The target is a dimethyladenosine transferase from Actinomycetota. Its site spans strands bearing Tyr66, Arg67 and Arg84, loops bearing Phe86, Asn87 and Tyr115, and nearby helical residues.

Target sequence: MPASQYLQSRRRIVAAGPHEIFELLSDPAMHPVIDGSGTVRASRGAAEKLVLGSTFGMDMRLGVPYRITNRVVEFEQDKLIAWRHFNGHRWRYELEPVAGGTLVTETWDASRLRYKWVLRPLGFTRSTGPNMERTLERLAAHFAPEPR

Starting nanobody: DVQLVESGGGLVQPGGSLRLSCAASGRTSSIYVMGWFRQAPGKAREFVVAINLGGDTIDAVSLEGRFTISRDNAKNTVYLQINSLRPEDTAVYYCASRGPAPIYLVLFPGGYDYWGQGTLVTVSS

The predicted pose of the binder on its target:
């Protein structure tokens, strides 16, 4: 299977500094606000800022309610944060200062999984790109000025 | 094939704690996902928690985090730590296993191929 199917990225310039964006991403309470998939319902767990090794629970709904535990597995303050959960894939955000704000790269990384082929029947390889685009749109909207 | 042996059940007081164990034998591909279910008298078997080979977990929202699963891959054993036990936690607790799977198969008993015999947990005053 092509590696690009299991490693997908979307990018968007967000009109805010890297620190402001990183603070939002490292606050689990804000994850439901920017979620583009429609499956994240609420954050549960500690209210503390995420650091490497932090765990946080997320209440999910996919027909039925369940709680998934995420773990921060990559971390560089104001530059990079990533977490993984039961499916084993990683959600990674990378922040690069650019003219006009911050270039935010969101990556779904299933390329390191031993059994990544199980993700295909669920449509993750097809749905992830559009969901990431929606998340970046919501993130950008969060920092956009209100039109008037 | 796979054999799953639960242990650690018993009678406890409300507010107490128990640790259940499930020792597994079998191929890694058959015990990749291991989970706990429970069945109270007169009720359907319901999902409690699950863990994969990498240590990632899912649990039932209704259990409010009182149930913690862990896994020792060197011993092919999973553990269920149950804290703040309540009378409604009285049930037969079953260990189950399956190969790699998407989450929706993991949440339901029909998604598992192998089952233990169960261990009874009774919570009474």
């Amino acid at each position: 299977m092509p590696a690009s199917q299991y490693l997908q990225s979307r990018r968007r310039i967000v009109a805010a500094g890297p620190h402001e964006i990183f603070e939002l991403l490292s606050d689990p309470a804000m994850h439901p606000v920017i979620d583009g998939s429609g499956t994240v319902r609420a954050s549960r767990g500690a209210a503390e800022k995420l650091v490497l090794g932090s765990t946080f629970g997320m209440d999910m709904r996919l027909g039925v309610p369940y709680r998934i535990t995420n773990r921060v597995v990559e971390f560089e303050q104001d530059k990079l944060i990533a977490w993984r959960h039961f499916n084993g894939h990683r959600w990674r955000y990378e922040l690069e200062p650019v003219a006009g704000g911050t270039l935010v790269t969101e990556t779904w990384d299933a390329s390191r999984l031993r059994y990544k082929w199980v993700l295909r029947p669920l449509g993750f390889t097809r749905s992830t790109g559009p969901n990431m685009e929606r998340t970046l749109e919501r993130l950008a909207a969060h920092f956009a000025p209100e039109p008037r | 094939d796979v054999q799953l042996v639960e242990s650690g059940g018993g009678l406890v007081q409300p507010g107490g704690s128990l640790r259940l164990s499930c020792a597994a034998s079998g191929r890694t591909s058959s015990i990749y996902v291991m989970g706990w279910f429970r069945q109270a008298p007169g009720k359907a078997r319901e999902f409690v928690v699950a863990i994969n080979l990498g240590g990632d977990t899912i649990d039932a929202v209704s259990l409010e985090g009182r149930f913690t699963i862990s896994r020792d891959n060197a011993k092919n054993t999973v553990y269920l730590q149950i804290n703040s036990l309540r009378p409604e936690d009285t049930a037969v607790y079953y260990c189950a296993s399956r190969g790699p799977a998407p989450i929706y198969l993991v949440l339901f008993p029909g998604g598992y191929d192998y089952w233990g015999q169960g261990t009874l947990v009774t919570v009474s005053s």

All structures and binding effects here are computed estimates, not measurements. Numbering runs sequentially along each chain, without an antibody scheme. Swaps are always in the binder, and the starting design is the first running best.

## Variant 1

Q: Is binding diminished by Gly54 to Asn with Asp56 to Glu?

A: Yes, predicted binding is greatly diminished. In CDR2, Asp56 originally forms a salt bridge with target Arg84, which Gly54 only grazes. Glutamate keeps the charge but may reach too far, although the variant cannot be placed reliably enough to tell.

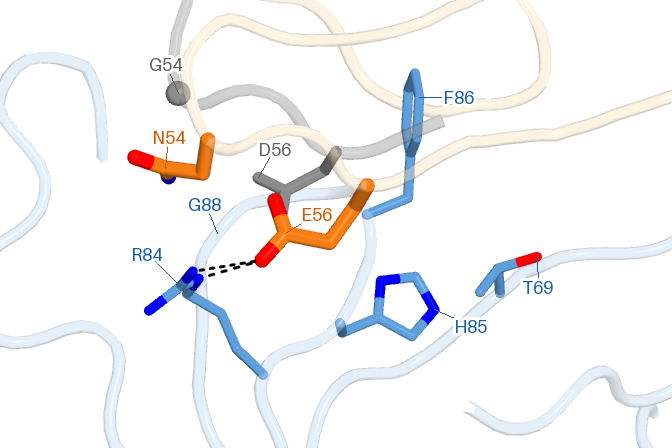
Gly54 to Asn and Asp56 to Glu near target Arg84 and Phe86, with old side chains gray, new ones orange and target residues blue. Throughout, dashed lines are the polar contacts of just the one model drawn; the text follows the consensus of the predictions, so the two can differ.

## Variant 2

Q: How do Asp56 to Glu, Ile58 to Leu and Tyr104 to Trp look for binding?

A: Poor; modelled binding deteriorates. Ile58 lies against target Tyr66 and Phe86, and CDR3's Tyr104 against target Leu122. Altered shapes may fit these hydrophobic surfaces badly, but the new contacts are uncertain.

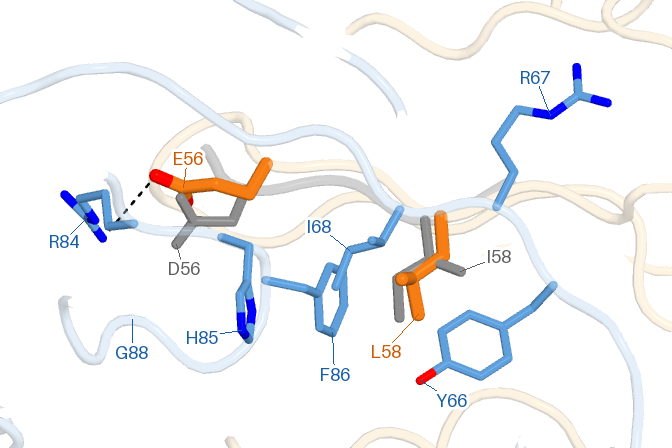
Asp56 to Glu and Ile58 to Leu beside target Tyr66, Arg84 and Phe86.

## Variant 3

Q: Would ordering Asn52 to Met, Asp59 to Glu and Ile103 to Trp give me a better binder?

A: No, a far worse one is predicted, with no dependable pose. Methionine cannot reproduce Asn52's hydrogen bond to the target's Phe86 backbone. The binder's Asp59 pairs backbones with target Arg67, while Ile103 meets target Tyr66 and Asn87, where tryptophan may be too bulky.

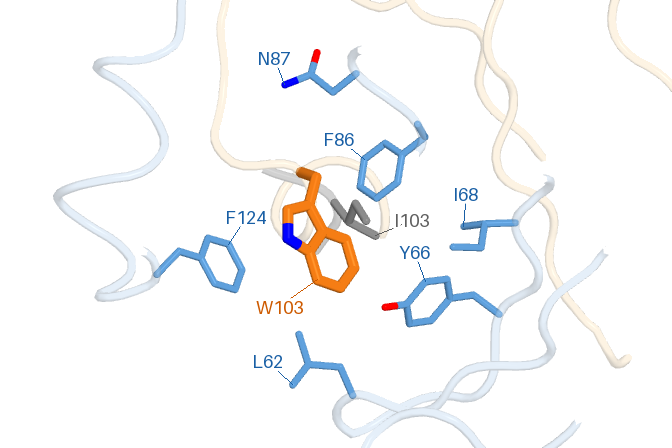
Ile103 to Trp among target Tyr66, Phe86 and Asn87.

## Variant 4

Q: Do Gly54 to Asn, Pro102 to Asn and Leu107 to Tyr impair binding?

A: Yes, computed binding is impaired. Pro102 rests on target Leu122 and Leu107 on target Tyr66. More polar replacements may suit these surfaces less, though the variant's placement is unresolved.

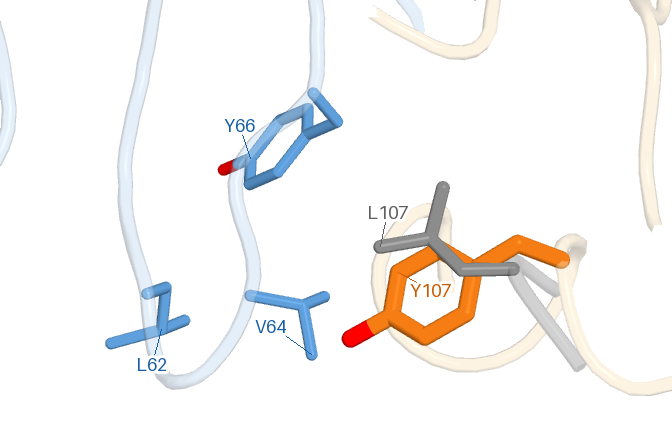
Leu107 to Tyr near target Val64 and Tyr66.

## Variant 5

Q: Are Tyr32 to Phe, Ile51 to Gly and Leu107 to Val tolerated without loss of affinity?

A: No, predicted affinity falls, and the pose becomes uncertain. CDR1's Tyr32 touches target Tyr115, while Ile51 only brushes target Phe86. Glycine might loosen CDR2, and valine might not reach target Tyr66.

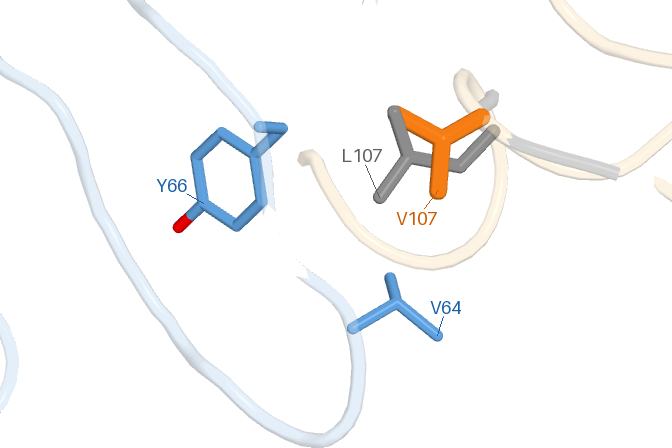
Leu107 to Val beside target Val64 and Tyr66.

## Variant 6

Q: Does Gly54 to Glu with Pro100 to Leu retain, exceed or fall short of the running best's binding?

A: It is predicted to fall short. Glutamate could in principle pair with target Arg84, but no trustworthy pose emerges. Replacing Pro100, which sits against target Tyr115, may also relax CDR3.

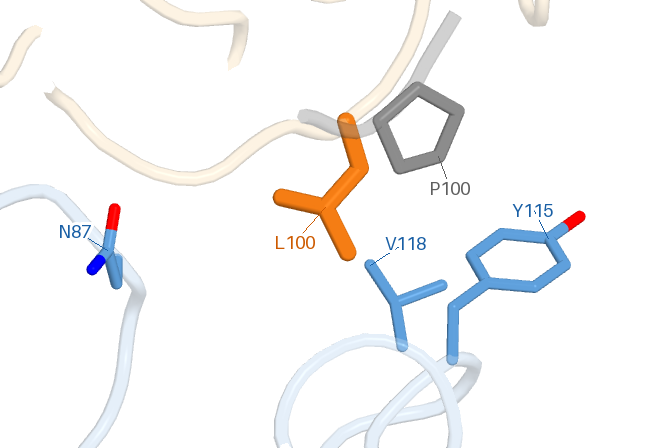
Pro100 to Leu near target Tyr115 and Val118.

## Variant 7

Q: Is binding diminished by Asn52 to Asp, Gly54 to Thr and Tyr104 to Leu?

A: No; predicted binding is enhanced, making this the running best. Asp52 stays against target Phe86 but hydrogen-bonds to the target backbone at Asn87 instead of Phe86. Thr54 adds a hydrogen bond to target Arg84, and Leu104 still meets target Leu122. The new polar contacts plausibly outweigh Ile103's lost packing against target Asn87.

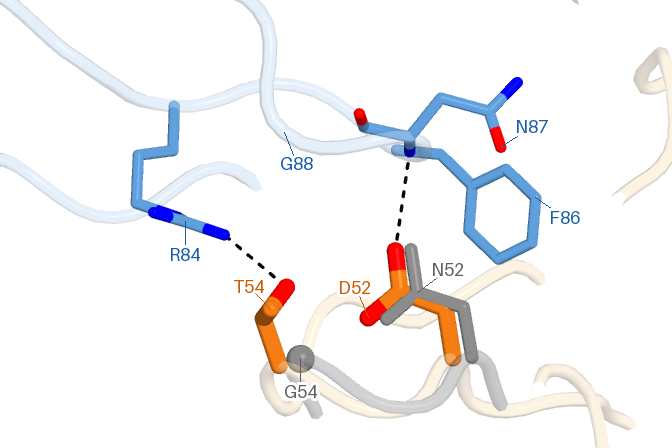
Asn52 to Asp and Gly54 to Thr beside target Arg84, Phe86 and Asn87.

## Variant 8

Q: How do Asp56 to Trp, Ile58 to Val and Ile103 to Arg look for binding?

A: Very poor; modelled binding deteriorates sharply, without a credible pose. Tryptophan cannot keep the salt bridge to target Arg84. Both isoleucines touch target Tyr66 and Phe86, an aromatic patch where burying arginine's charge could be costly.

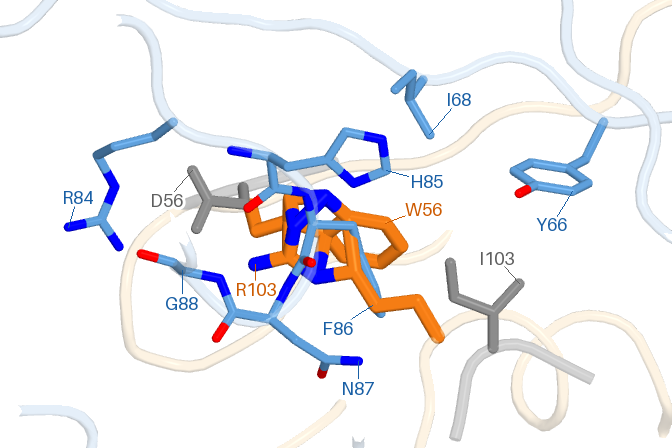
Asp56 to Trp and Ile103 to Arg, laid onto the earlier design's pose, near target Tyr66, Arg84 and Phe86.

## Variant 9

Q: Would ordering Thr57 to Ser, Ile58 to Tyr and Leu104 to Phe give me a better binder?

A: No, a much worse one is expected. Thr57 pairs backbones with target Thr69, and serine favors strand shapes less. The new rings might crowd target Tyr66, Phe86 or Leu122, but their positions are unclear.

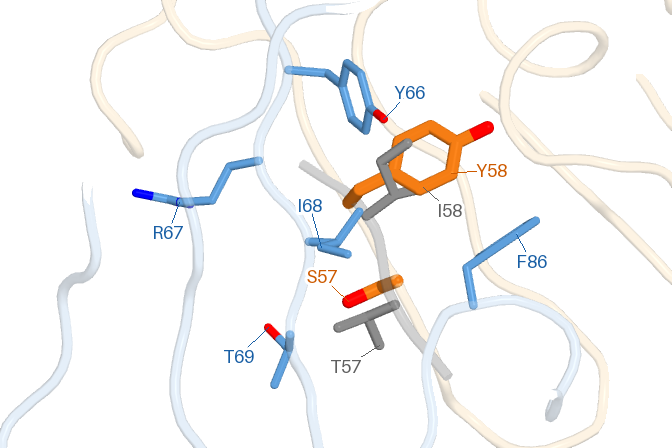
Thr57 to Ser and Ile58 to Tyr near target Tyr66, Thr69 and Phe86.

## Variant 10

Q: Do Ile51 to Thr and Leu53 to Tyr impair binding?

A: Yes, predicted binding is impaired. Position 51 still just skims target Phe86, and position 53 has no lasting contact before or after. Elsewhere, Val61 leaves target Asp59 and Leu104 leaves target Leu122, suggesting an indirect effect.

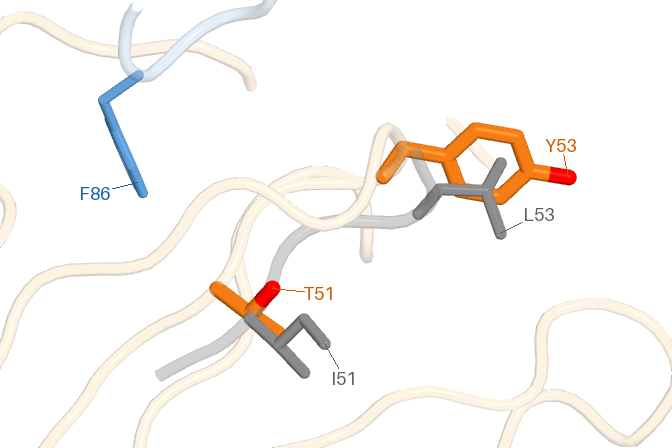
Ile51 to Thr and Leu53 to Tyr, with target Phe86.

## Variant 11

Q: Are Val33 to Thr, Ile58 to Val and Pro102 to Tyr tolerated without loss of affinity?

A: Yes, and predicted affinity even improves, so this becomes the running best. Where Pro102 meets target Pro121, Tyr102 spreads across the target's hydrophobic Leu62, Leu119 and Leu122. Val58 keeps target Tyr66 and Phe86 and adds target Ile68. Position 33 makes no consistent contact either way. Broader packing probably helps, though no swap is isolated.

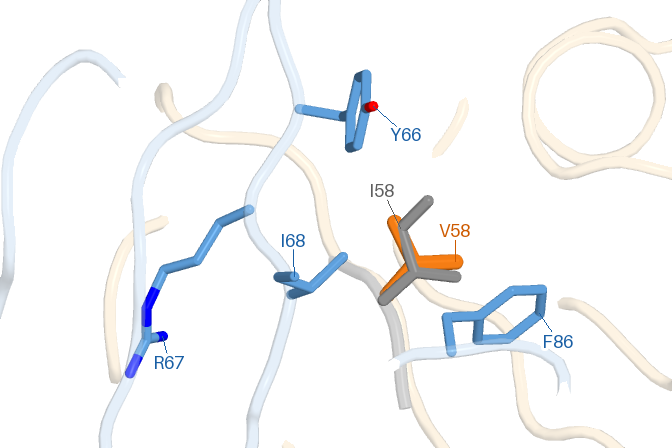
Ile58 to Val against target Tyr66, Ile68 and Phe86.

## Variant 12

Q: Does Thr57 to Leu with Ile103 to Tyr retain, exceed or fall short of the running best's binding?

A: It falls far short in the prediction and has no settled pose. Leucine may disturb the backbone pairing with target Thr69, and tyrosine may not fit Ile103's place against target Tyr66 and Phe86.

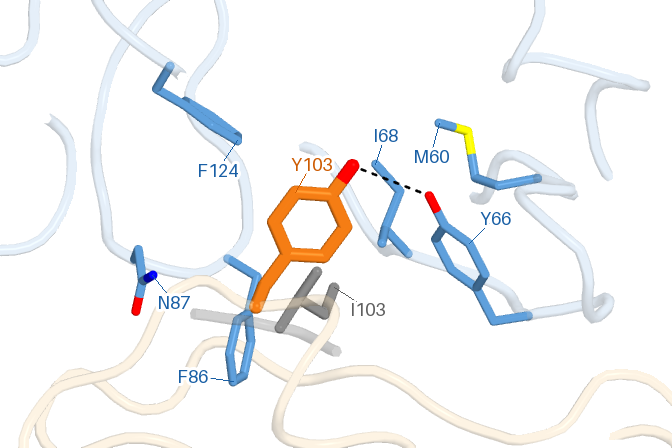
Ile103 to Tyr among target Tyr66, Phe86 and Asn87.

## Variant 13

Q: Is binding diminished by Ser29 to Phe with Leu53 to Tyr?

A: No; computed binding is enhanced, and this takes over as the running best. Position 29 stays without regular contact. Unlike leucine, Tyr53 lies against target Tyr115 and hydrogen-bonds to its backbone. Thr54 trades its bond to target Arg84 for contact with target Gly88, and Ile103 gains a backbone hydrogen bond to target Asn87. Tyr32 loses target Tyr115, and Val58 loses target Ile68. Tyr53 makes no such contacts in variant 10, so its value seems to depend on the surrounding sequence.

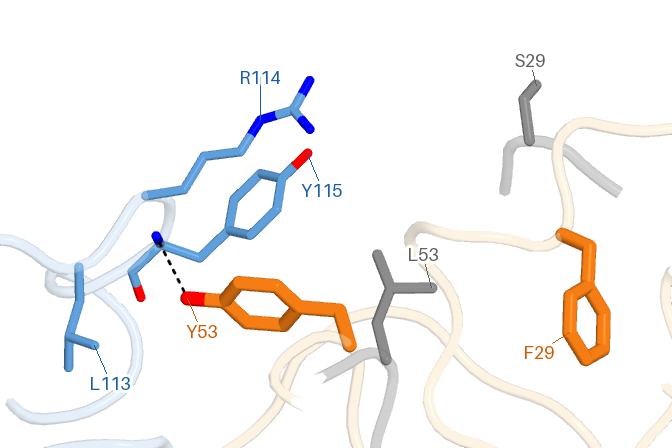
Ser29 to Phe and Leu53 to Tyr, with target Arg114 and Tyr115.

## Variant 14

Q: How do Tyr102 to Leu and Ile103 to Leu look for binding?

A: Very poor; predicted binding drops steeply. Leu102 keeps target Leu119 and Leu122 but exchanges target Phe124 for Val118 and Pro121. Leu103 keeps target Tyr66 and Phe86 but loses the backbone bond to target Asn87, while Leu104 leaves target Tyr66. Shape apparently matters beyond hydrophobicity.

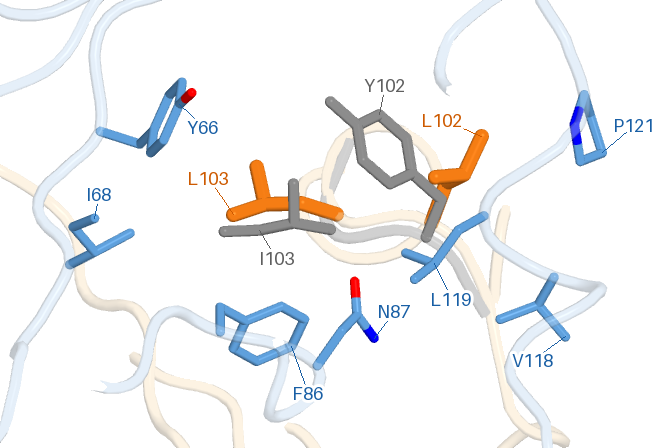
Tyr102 to Leu and Ile103 to Leu near target Tyr66, Phe86 and Leu119.

## Variant 15

Q: Would ordering Asp52 to Glu, Asp56 to Ala and Asp59 to Gly give me a better binder?

A: No, a far worse one is predicted. Glu52 still engages target Phe86 and Asn87. Ala56, however, loses target Arg84, His85 and Gly88, and Gly59 keeps only its backbone pairing with target Arg67. Tyr53's hydrogen bond also goes. Regained packing by Tyr32 and Val58 probably cannot offset losing the salt bridges to both arginines.

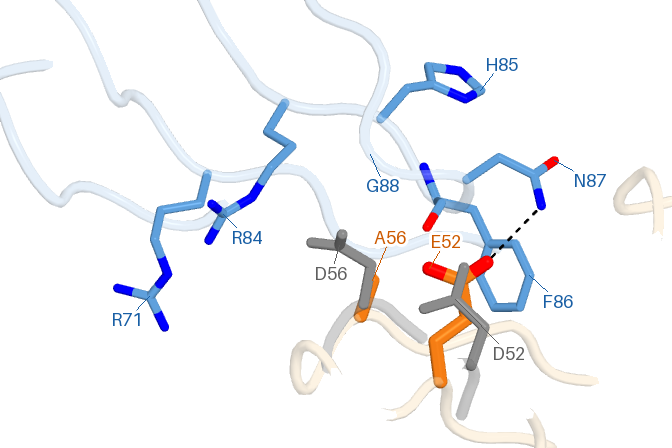
Asp52 to Glu and Asp56 to Ala beside target Arg84, Phe86 and Asn87.

## Variant 16

Q: Do Ile31 to Tyr, Ala50 to Pro and Ala101 to Leu impair binding?

A: Yes, modelled binding is severely impaired, leaving the pose in doubt. Ile31 grazes target Arg114 and Tyr115, and Ala50 grazes target Phe86. Proline could distort the binder's strand, while leucine could disrupt Ala101's backbone hydrogen bond to target Asn87.

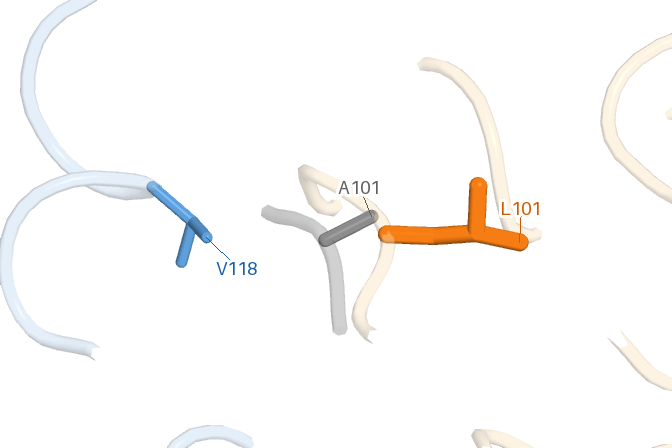
Ala101 to Leu, laid onto the earlier design's pose, near target Val118.

## The overall best

Variant 13, which also carries the swaps of variants 7 and 11, is predicted to bind far better than the start, with a confidently modelled interface.

Final sequence: DVQLVESGGGLVQPGGSLRLSCAASGRTFSIYTMGWFRQAPGKAREFVVAIDYTGDTVDAVSLEGRFTISRDNAKNTVYLQINSLRPEDTAVYYCASRGPAYILLVLFPGGYDYWGQGTLVTVSS

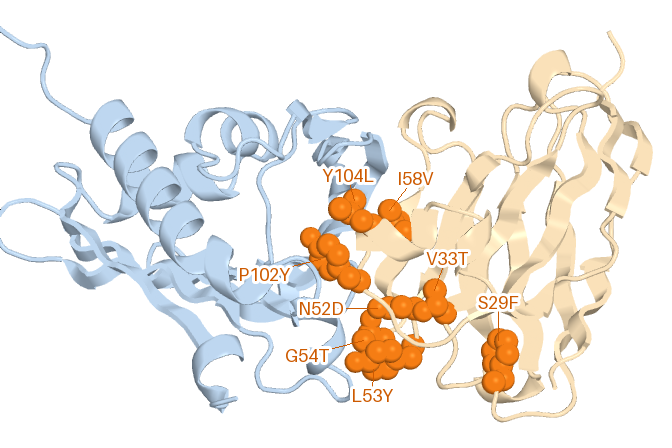
The final complex, with the target pale blue, the binder pale orange and side chains that differ from the start as orange spheres.

## What the target wants

The predictions favor aspartates at binder positions 56 and 59, facing target Arg84 and Arg67, and Asp52 and the small, polar Thr54 by the target's Phe86 to Gly88 loop. They favor compact, branched Val58 and Ile103 against target Tyr66 and Phe86, with the backbones of Ala101 and Ile103 bonding to target Asn87. Tyr102 and Leu104 cover the hydrophobic patch around target Leu122, Val61 and Leu107 flank target Tyr66, and Tyr53 can engage target Tyr115.

The predictions disfavor replacing Asp56 or Ile103, putting a ring at 58, and altering Ile51, Thr57 or Leu107. Because swaps always come in groups, each preference remains an inference.